Biochemist: This site on the ribonuclease P protein component from Lachnospiraceae mixes exposed leucines with histidines, serines and charged side chains. How does a nanobody cover the greasy parts while satisfying the polar groups beside them?

The target is: MKNKDFQIIYKEGKSYANKYLVMYIRENNTDHNRLGISVSKKVGNSIVRHRLTRLIRESYRLQEEHFKRGLDIVVIAKNSAKGKSYHDIESALLHLGSLHEIIE

The starting nanobody is: QVQLQESGGGLVQAGGSLRLSCAASGSISNVIEWGWYRQAPGKQRELVAAIASDGFINYANSVKGRFTISRDNAANTVYLQMNSLKPEDTAVYYCNVFLFIGRRTPRKYWGQGTQVTVSS

Computed backbone of the complex, before any changes:
């Protein structure tokens, strides 16, 4: 996703947060989804941030068949996500999908 | 495999209270979240309150400070305490559980709903 797309979803998109993640969604008027991931430098160094990005991306990849189509989705890792397992991140991602009512 | 039974609905005057219960039967493990939703006539279903397996709670803005979600892990039961009820809270209230089947298959189960009617 391009920087302009991130700005639109932050301004116009609906959001929910839980302990580890924040998720913004916005309809994109297509038949497929786009995923953006943001991990602040405040969460950790590049190794920590790259790991969290990988965990979120892999969780989404493995679970995306259960998400509604036609969405731009931005997932933001909170500081509390540092050091959490794949299972914790996957459960947190699905939890936000459920709150947004986009899990099928 | 999982069945949900809501109870505690009914007719109540504005300003009153009700406590909804939702008992789950069947195989319950690997819960992601319990939730309460509602649907008023002519409106879309909306989230009211949700509690995650780790205890994290979300409320709709319209019910914050008035409604409380809680759960009894031993009884596989979730509750919604509804205080200071308003006519706008009139709806069918549905219980929901979101969990993993097996290792990675997420599944939602819904109750049949219980009617809450708040008269002025």
């Amino acid at each position: 996703m391009k920087n302009k797309d991130f700005q639109i979803i932050y301004k116009e998109g609906k959001s929910y947060a839980n302990k580890y993640l924040v998720m913004y969604i916005r309809e994109n008027n297509t038949d497929h989804n786009r995923l953006g991931i943001s991990v602040s430098k405040k969460v950790g160094n590049s190794i920590v941030r790259h790991r969290l990005t990988r965990l979120i991306r892999e969780s989404y990849r493995l679970q995306e068949e259960h998400f509604k189509r036609g969405l731009d989705i931005v997932v933001i890792a909170k500081n509390s996500a540092k050091g959490k397992s794949y299972h914790d991140i996957e459960s947190a991602l699905l939890h936000l999908g459920s709150l947004h009512e986009i899990i099928e | 495999q999982v069945q949900l039974q809501e109870s505690g609905g009914g007719l109540v005057q504005a300003g009153g209270s009700l406590r909804l219960s939702c008992a789950a039967s069947g195989s319950i493990s690997n819960v992601i979240e319990w939730g309460w939703y509602r649907q008023a006539p002519g409106k879309q279903r909306e989230l009211v309150a949700a509690i995650a397996s780790d205890g994290f709670i979300n409320y709709a803005n319209s019910v914050k400070g008035r409604f409380t979600i809680s759960r009894d892990n031993a009884a596989n039961t979730v509750y919604l305490q509804m205080n200071s009820l308003k006519p706008e809270d009139t709806a069918v209230y549905y219980c929901n559980v979101f969990l993993f089947i097996g290792r990675r298959t997420p599944r939602k189960y819904w109750g049949q709903g219980t009617q809450v009617t708040v008269s002025s």

Structural biologist: That depends on which side chain meets which patch. All structures and binding effects here are computational predictions, with no experimental measurements behind them. Numbering runs sequentially along each chain rather than by an antibody scheme.

Biochemist: The first round changes the binder's Phe56 to Leu in CDR2 and Lys108 to Thr in CDR3. What happens?

Structural biologist: The pair is predicted to diminish binding greatly. In the starting design, our baseline, Phe56 lies against target Ala17, Asn18 and Lys19, while Lys108 hydrogen-bonds to target Ser98 and touches Ile103. The variant cannot be placed reliably, so its own contacts are unknown.

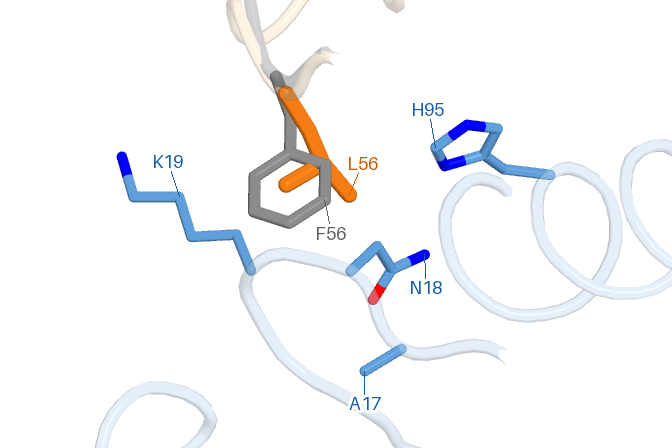
Phe56 to Leu, overlaid on the earlier pose near target Ala17, Asn18 and Lys19, with the old side chain gray, the new one orange and target residues blue. Only one of the repeated predictions is pictured each time, with dashes for its possible hydrogen bonds; the description keeps to bonds found in a majority of the models.

Biochemist: What about Phe100 to Ile with Pro106 to Arg, both in CDR3?

Structural biologist: That ranks far lower. Both original residues rest on the target's helical Leu94, and no dependable pose emerges without them. Disturbing that nonpolar cover may be the cost.

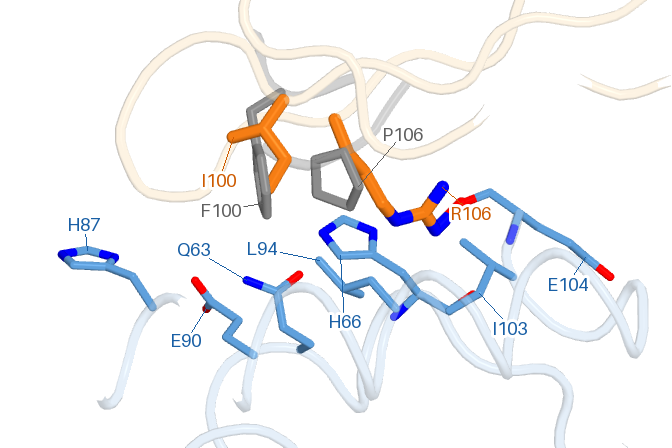
Phe100 to Ile and Pro106 to Arg, near target His66, Glu90 and Leu94.

Biochemist: And Ile32 to Val in CDR1, with Asn58 to Ser in CDR2?

Structural biologist: A large predicted loss. Ile32 contacts target Leu94 and His95, while Asn58 hydrogen-bonds to the backbone of target Ala17 and touches Leu99. The shorter replacements may fall short of those partners, though the variant's placement is uncertain.

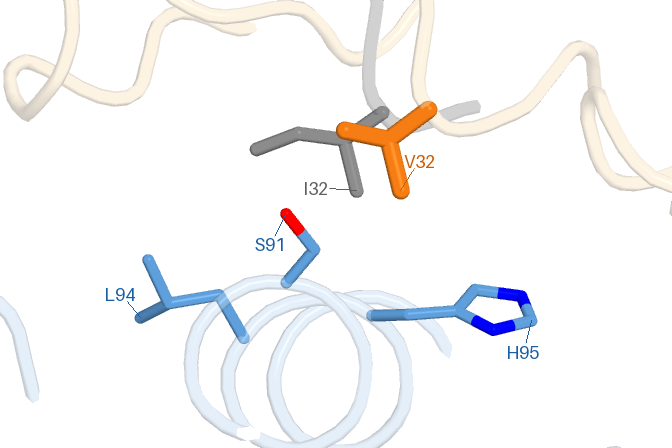
Ile32 to Val, beside target Ser91, Leu94 and His95.

Biochemist: Suppose CDR2's Asp54 goes to Gly, and Pro106 to Gly.

Structural biologist: The result is a much poorer predicted binder, with no settled pose. Asp54 only grazes target Lys19 and Tyr20, whereas Pro106 sits against target His66 and Leu94. Two glycines could loosen the loops as well as remove contact surface.

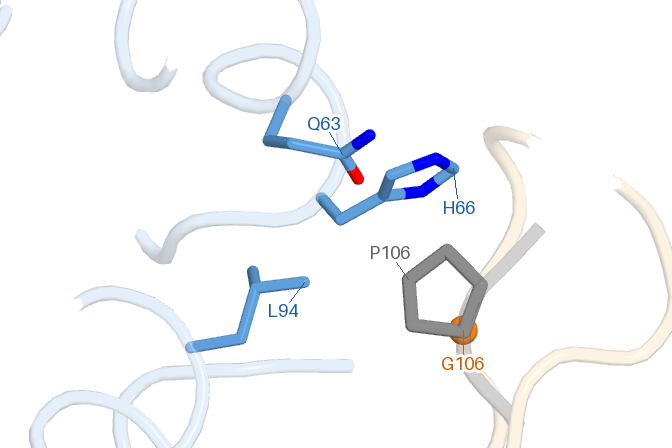
Pro106 to Gly, beside target Gln63, His66 and Leu94.

Biochemist: How do Asp54 to Tyr and Pro106 to Tyr compare with the baseline?

Structural biologist: They are inferior by the score. Tyr54 meets target Lys19 and bonds to its backbone, while Tyr106 keeps target Leu94 and bonds to Glu90 but leaves His66. Other contacts shift, with binder Ile32 losing target Leu94 and binder Phe56 losing target Lys19. The new hydrogen bonds apparently do not repay the disturbed packing.

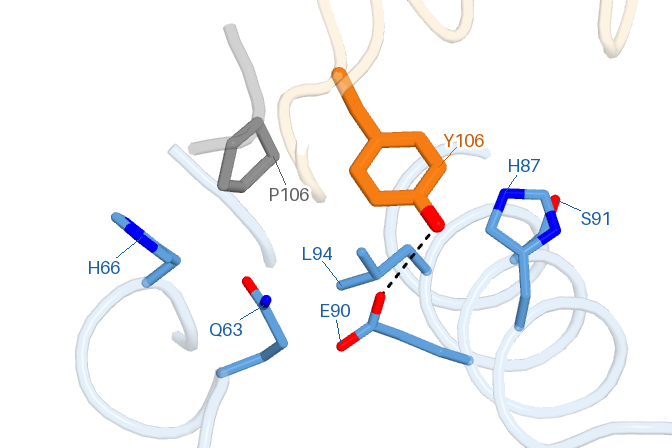
Pro106 to Tyr, near target His66, Glu90 and Leu94.

Biochemist: What does Phe98 to Tyr in CDR3 do alone?

Structural biologist: It ranks far lower. The binder's Phe98 nestles among target Leu94, Ser98 and Ile103. An added hydroxyl may be crowded or poorly satisfied in that largely nonpolar spot, but there is no trustworthy pose to check.

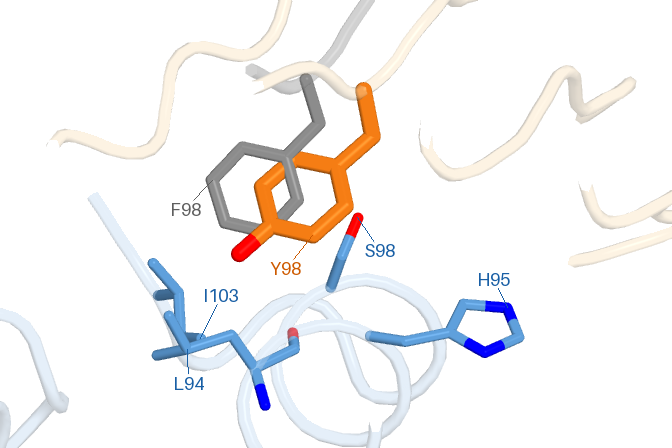
Binder Phe98 to Tyr, among target Leu94, Ser98 and Ile103.

Biochemist: And Arg104 to Leu, also in CDR3?

Structural biologist: Predicted binding diminishes sharply, and the pose becomes uncertain. Arg104 forms a salt bridge with target Glu90, lies against and hydrogen-bonds to Tyr86, and bonds through its backbone to Gln63. Leucine's side chain can make no polar contacts, which plausibly explains the loss.

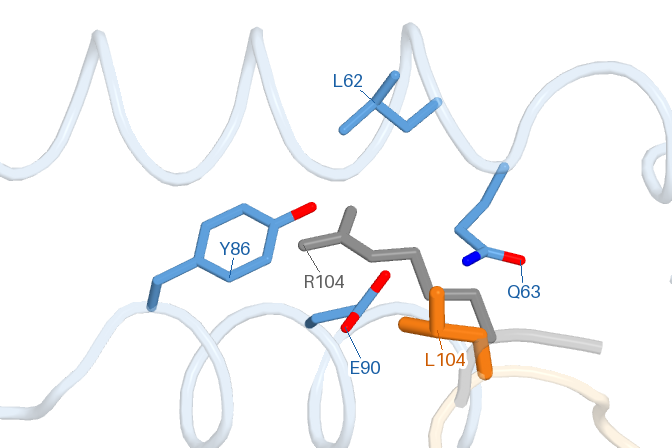
Arg104 to Leu, near target Gln63, Tyr86 and Glu90.

Biochemist: Take Phe56 to Tyr with Pro106 to Ser.

Structural biologist: That design is far inferior by the score and has no reliable placement. Tyrosine retains a ring that could meet target Asn18 and Lys19, while serine gives up proline's rigidity and nonpolar surface beside target Leu94. This round cannot separate their effects.

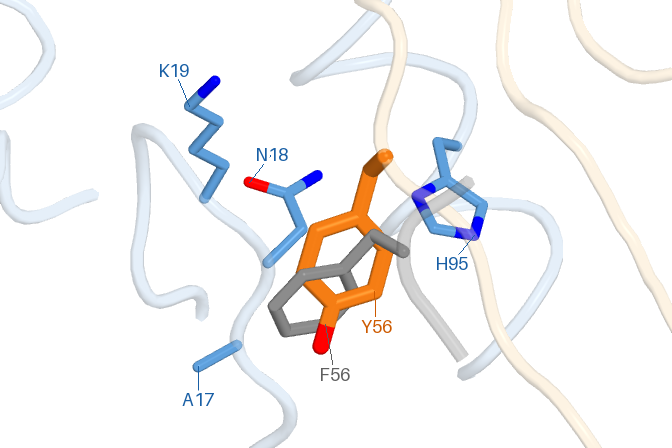
Phe56 to Tyr, beside target Ala17, Asn18 and Lys19.

Biochemist: What comes of Phe100 to Asn and Arg104 to Lys?

Structural biologist: A large predicted loss, with the new contacts unresolved. Asparagine removes the ring from target Leu94. Lysine keeps the charge but may not span target Tyr86 and Glu90 as arginine does. Either change could be responsible.

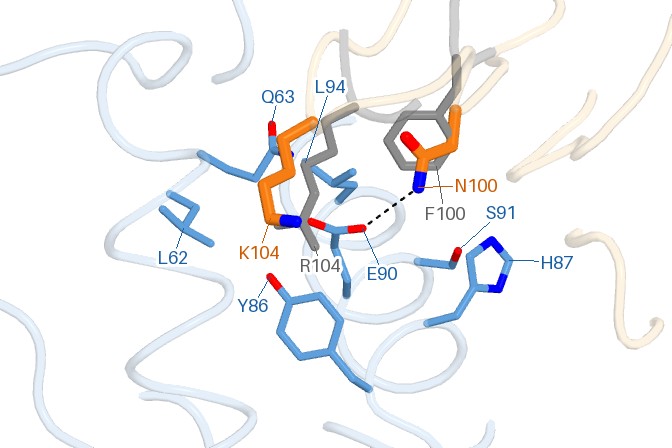
Phe100 to Asn and Arg104 to Lys, near target Tyr86, Glu90 and Leu94.

Biochemist: How about Phe56 to Ile plus Phe100 to Ile?

Structural biologist: It is a far poorer predicted binder. Ile56 retains target Asn18 and Lys19 but loses Ala17, and Ile100 still reaches target Leu94. Binder Glu33, Tyr37 and Asn58 also lose contacts with target Ser98, Glu101 and Leu99, respectively. Branched side chains may seat the nanobody differently from flat rings.

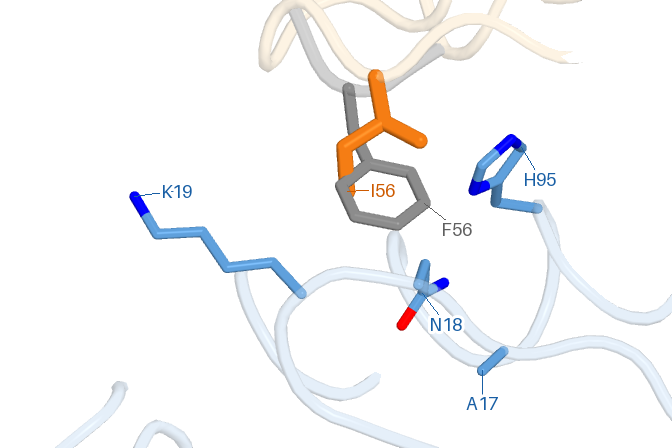
Phe56 to Ile, beside target Ala17, Asn18 and Lys19.

Biochemist: What about Glu33 to Val in CDR1?

Structural biologist: This is predicted to boost binding greatly, and it becomes the baseline. Glu33 hydrogen-bonds to target His95 and Ser98, whereas valine simply rests against His95. In the framework, Tyr37 gains a bond to the backbone of target Ser98, and Leu47 reaches target Leu99. Binder Lys108 trades target Ser98 for a bond to Ile103's backbone. My inference is that burying glutamate's charge costs more than its hydrogen bonds return.

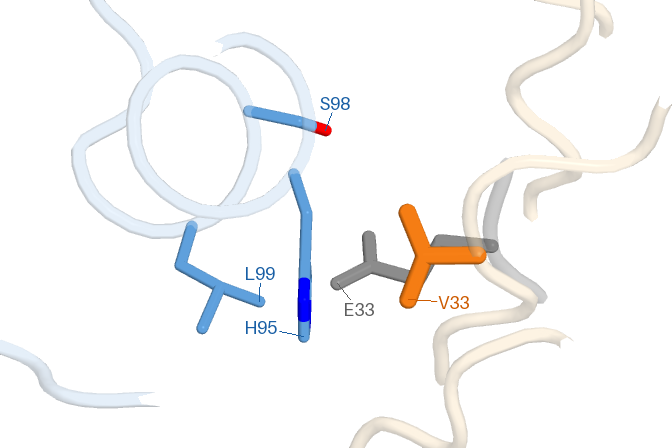
Glu33 to Val, beside target His95, Ser98 and Leu99.

Biochemist: On that baseline, what follows from Ser53 to Gly in CDR2 and Arg104 to His?

Structural biologist: A predicted gain, and both are carried forward. In the Val33 design, Arg104 holds only its backbone bond to target Gln63. His104 keeps that, lies against target Leu62 and Tyr86, and hydrogen-bonds to Glu90. Binder Ala52 and Asn58 also pick up target His95. Position 53 has no persistent contact either way, so histidine is the more visible explanation, but glycine could contribute through loop shape.

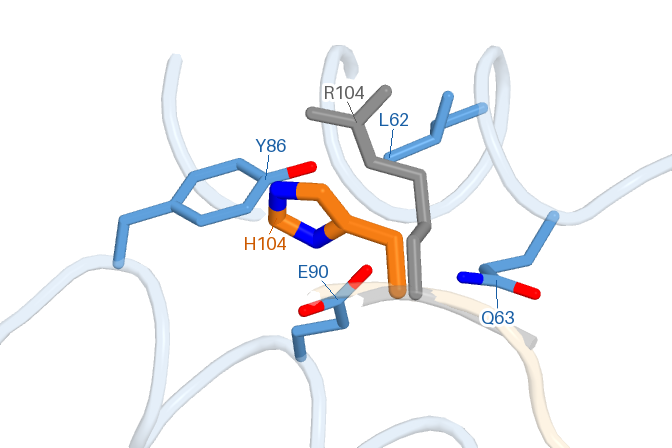
Arg104 to His, among target Leu62, Gln63, Tyr86 and Glu90.

Biochemist: And the binder's Phe98 to Leu with Lys108 to Leu?

Structural biologist: That ranks higher and becomes the baseline. Leu98 keeps target Leu94 but relinquishes Ser98 and Ile103. Leu108 only brushes those two, losing lysine's bond to the Ile103 backbone. Although binder His104 adds packing against target Glu90, the contacts do not readily explain the gain.

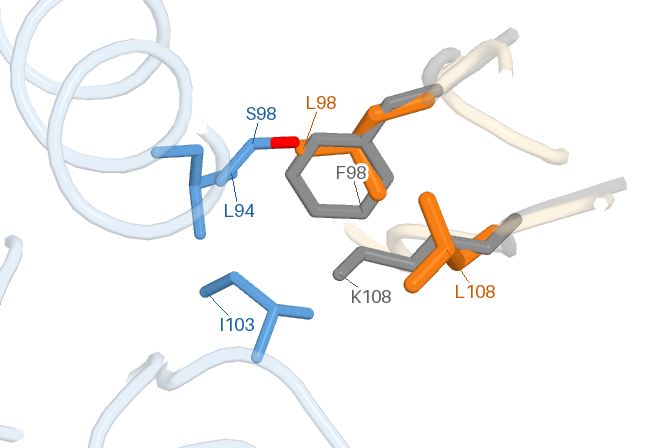
Binder Phe98 to Leu and Lys108 to Leu, near target Leu94, Ser98 and Ile103.

Biochemist: What if that Leu98 goes to Ser?

Structural biologist: It is predicted to diminish binding. The new serine hydrogen-bonds to the target's Ser98 but no longer touches Leu94. Nonpolar cover seems worth more here than a polar bond, consistent with the tyrosine result.

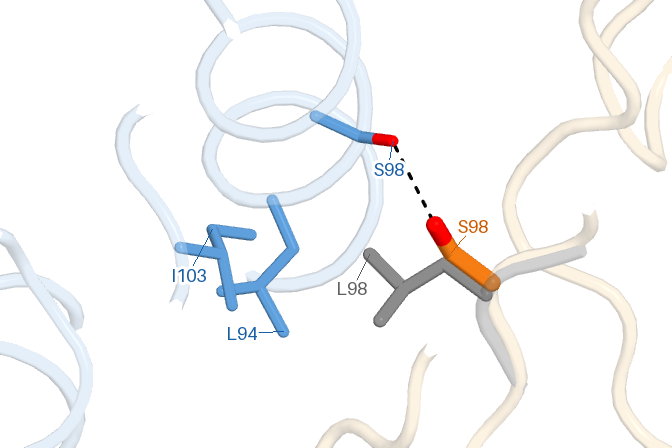
Binder Leu98 to Ser, near target Leu94, Ser98 and Ile103.

Biochemist: How do Ala52 to Asn and Phe56 to Tyr fare in CDR2?

Structural biologist: They rank about level, so the baseline stays. Asn52 keeps alanine's contact with target His95 and adds a hydrogen bond, while Tyr56 covers target Asn18 and Lys19 as phenylalanine does. The new bond may merely replace one with water.

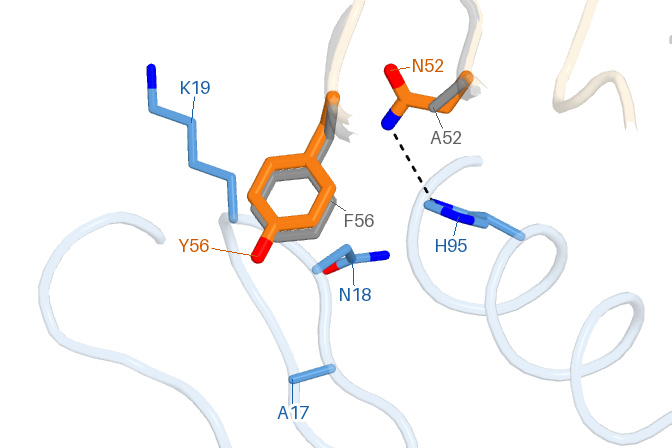
Ala52 to Asn and Phe56 to Tyr, near target Asn18, Lys19 and His95.

Biochemist: And Phe100 to Tyr?

Structural biologist: Predicted binding is essentially unchanged, and Phe100 stays. Its ring by now spans target His87, Glu90, Ser91 and Leu94. Tyrosine keeps all but Ser91 and bonds to Glu90. Binder Asp54 gains a salt bridge to target Lys19, while binder His104 loses packing against Glu90, so the effects may cancel.

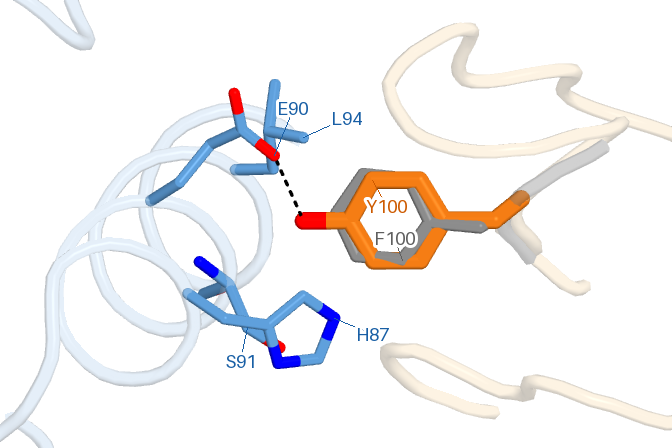
Phe100 to Tyr, beside target His87, Glu90, Ser91 and Leu94.

Biochemist: What does Leu108 to Gly do?

Structural biologist: It is about equal by the score and is not carried forward. Leucine only skims target Ser98 and Ile103, and glycine makes no lasting contact, suggesting that this side chain contributes little.

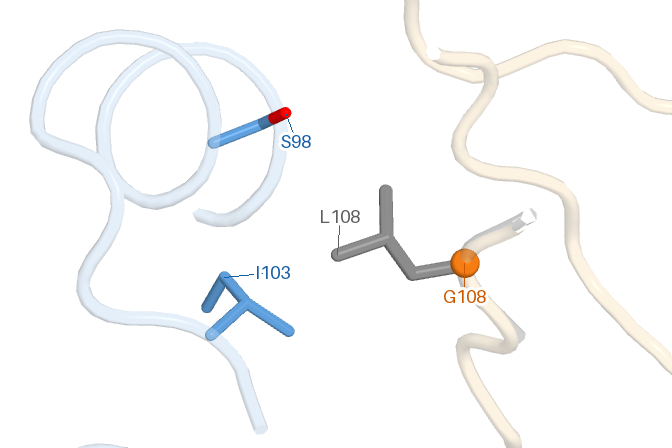
Leu108 to Gly, near target Ser98 and Ile103.

Biochemist: And Phe56 to Leu together with His104 to Trp?

Structural biologist: That is a poorer predicted binder. Leu56 touches target Asn18 but loses Lys19. Trp104 retains only the backbone bond to target Gln63, giving up Leu62, Tyr86 and Glu90. Binder Asn58 also loses target Ala17, His95 and Leu99. Tryptophan may be too bulky, or leucine may unsettle CDR2.

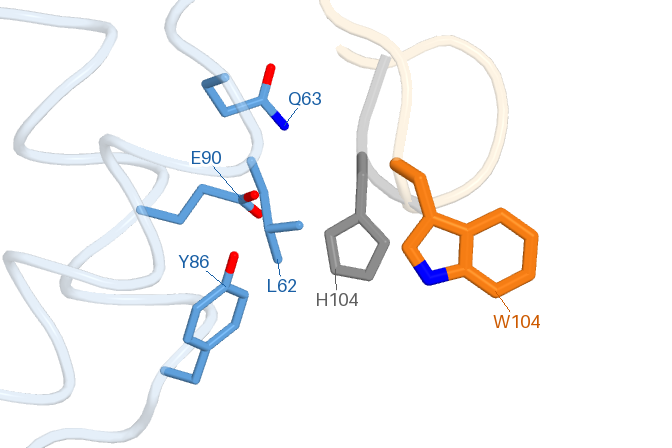
His104 to Trp, near target Leu62, Gln63, Tyr86 and Glu90.

Biochemist: Which design ranks highest overall?

Structural biologist: The one carrying Glu33 to Val, Ser53 to Gly, Phe98 to Leu, Arg104 to His and Lys108 to Leu. It is a far better predicted binder than the start, with a confidently modelled interface.

Its sequence is: QVQLQESGGGLVQAGGSLRLSCAASGSISNVIVWGWYRQAPGKQRELVAAIAGDGFINYANSVKGRFTISRDNAANTVYLQMNSLKPEDTAVYYCNVLLFIGRHTPRLYWGQGTQVTVSS

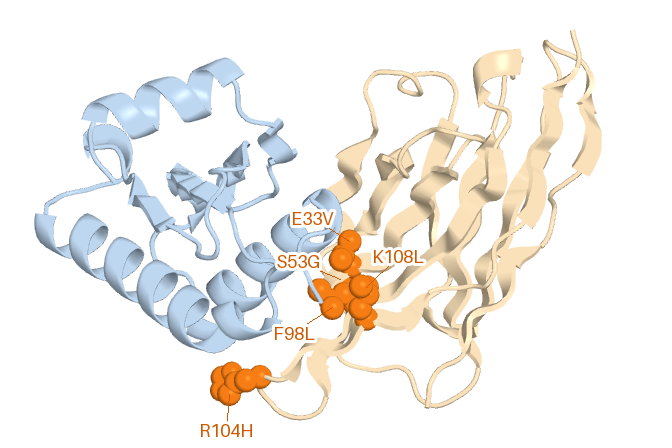
The whole final complex, with the target pale blue, the binder pale orange and side chains that differ from the start as orange spheres.

Biochemist: So what does this target want from a binder?

Structural biologist: The predictions favor nonpolar cover over target Leu94 and His95, supplied by binder Ile32, Val33, Ala52, Leu98, Phe100 and Pro106. Valine in place of glutamate at 33 is the clearest single gain. Around that core they favor well-placed polar groups: binder His104 by target Tyr86 and Glu90, binder Asn58 bonding to target Ala17 and His95, and framework Tyr37 and Arg45 meeting the target's Ser98 backbone and Glu101, respectively.

They also favor rings at binder positions 56 and 100, where tyrosine is tolerated, and proline at 106, though the losses at all three come from paired changes. Position 108 appears to need little in the final design. They argue against returning glutamate to 33, placing a hydroxyl at 98 or putting leucine at 104, and against giving up packing just to add a hydrogen bond.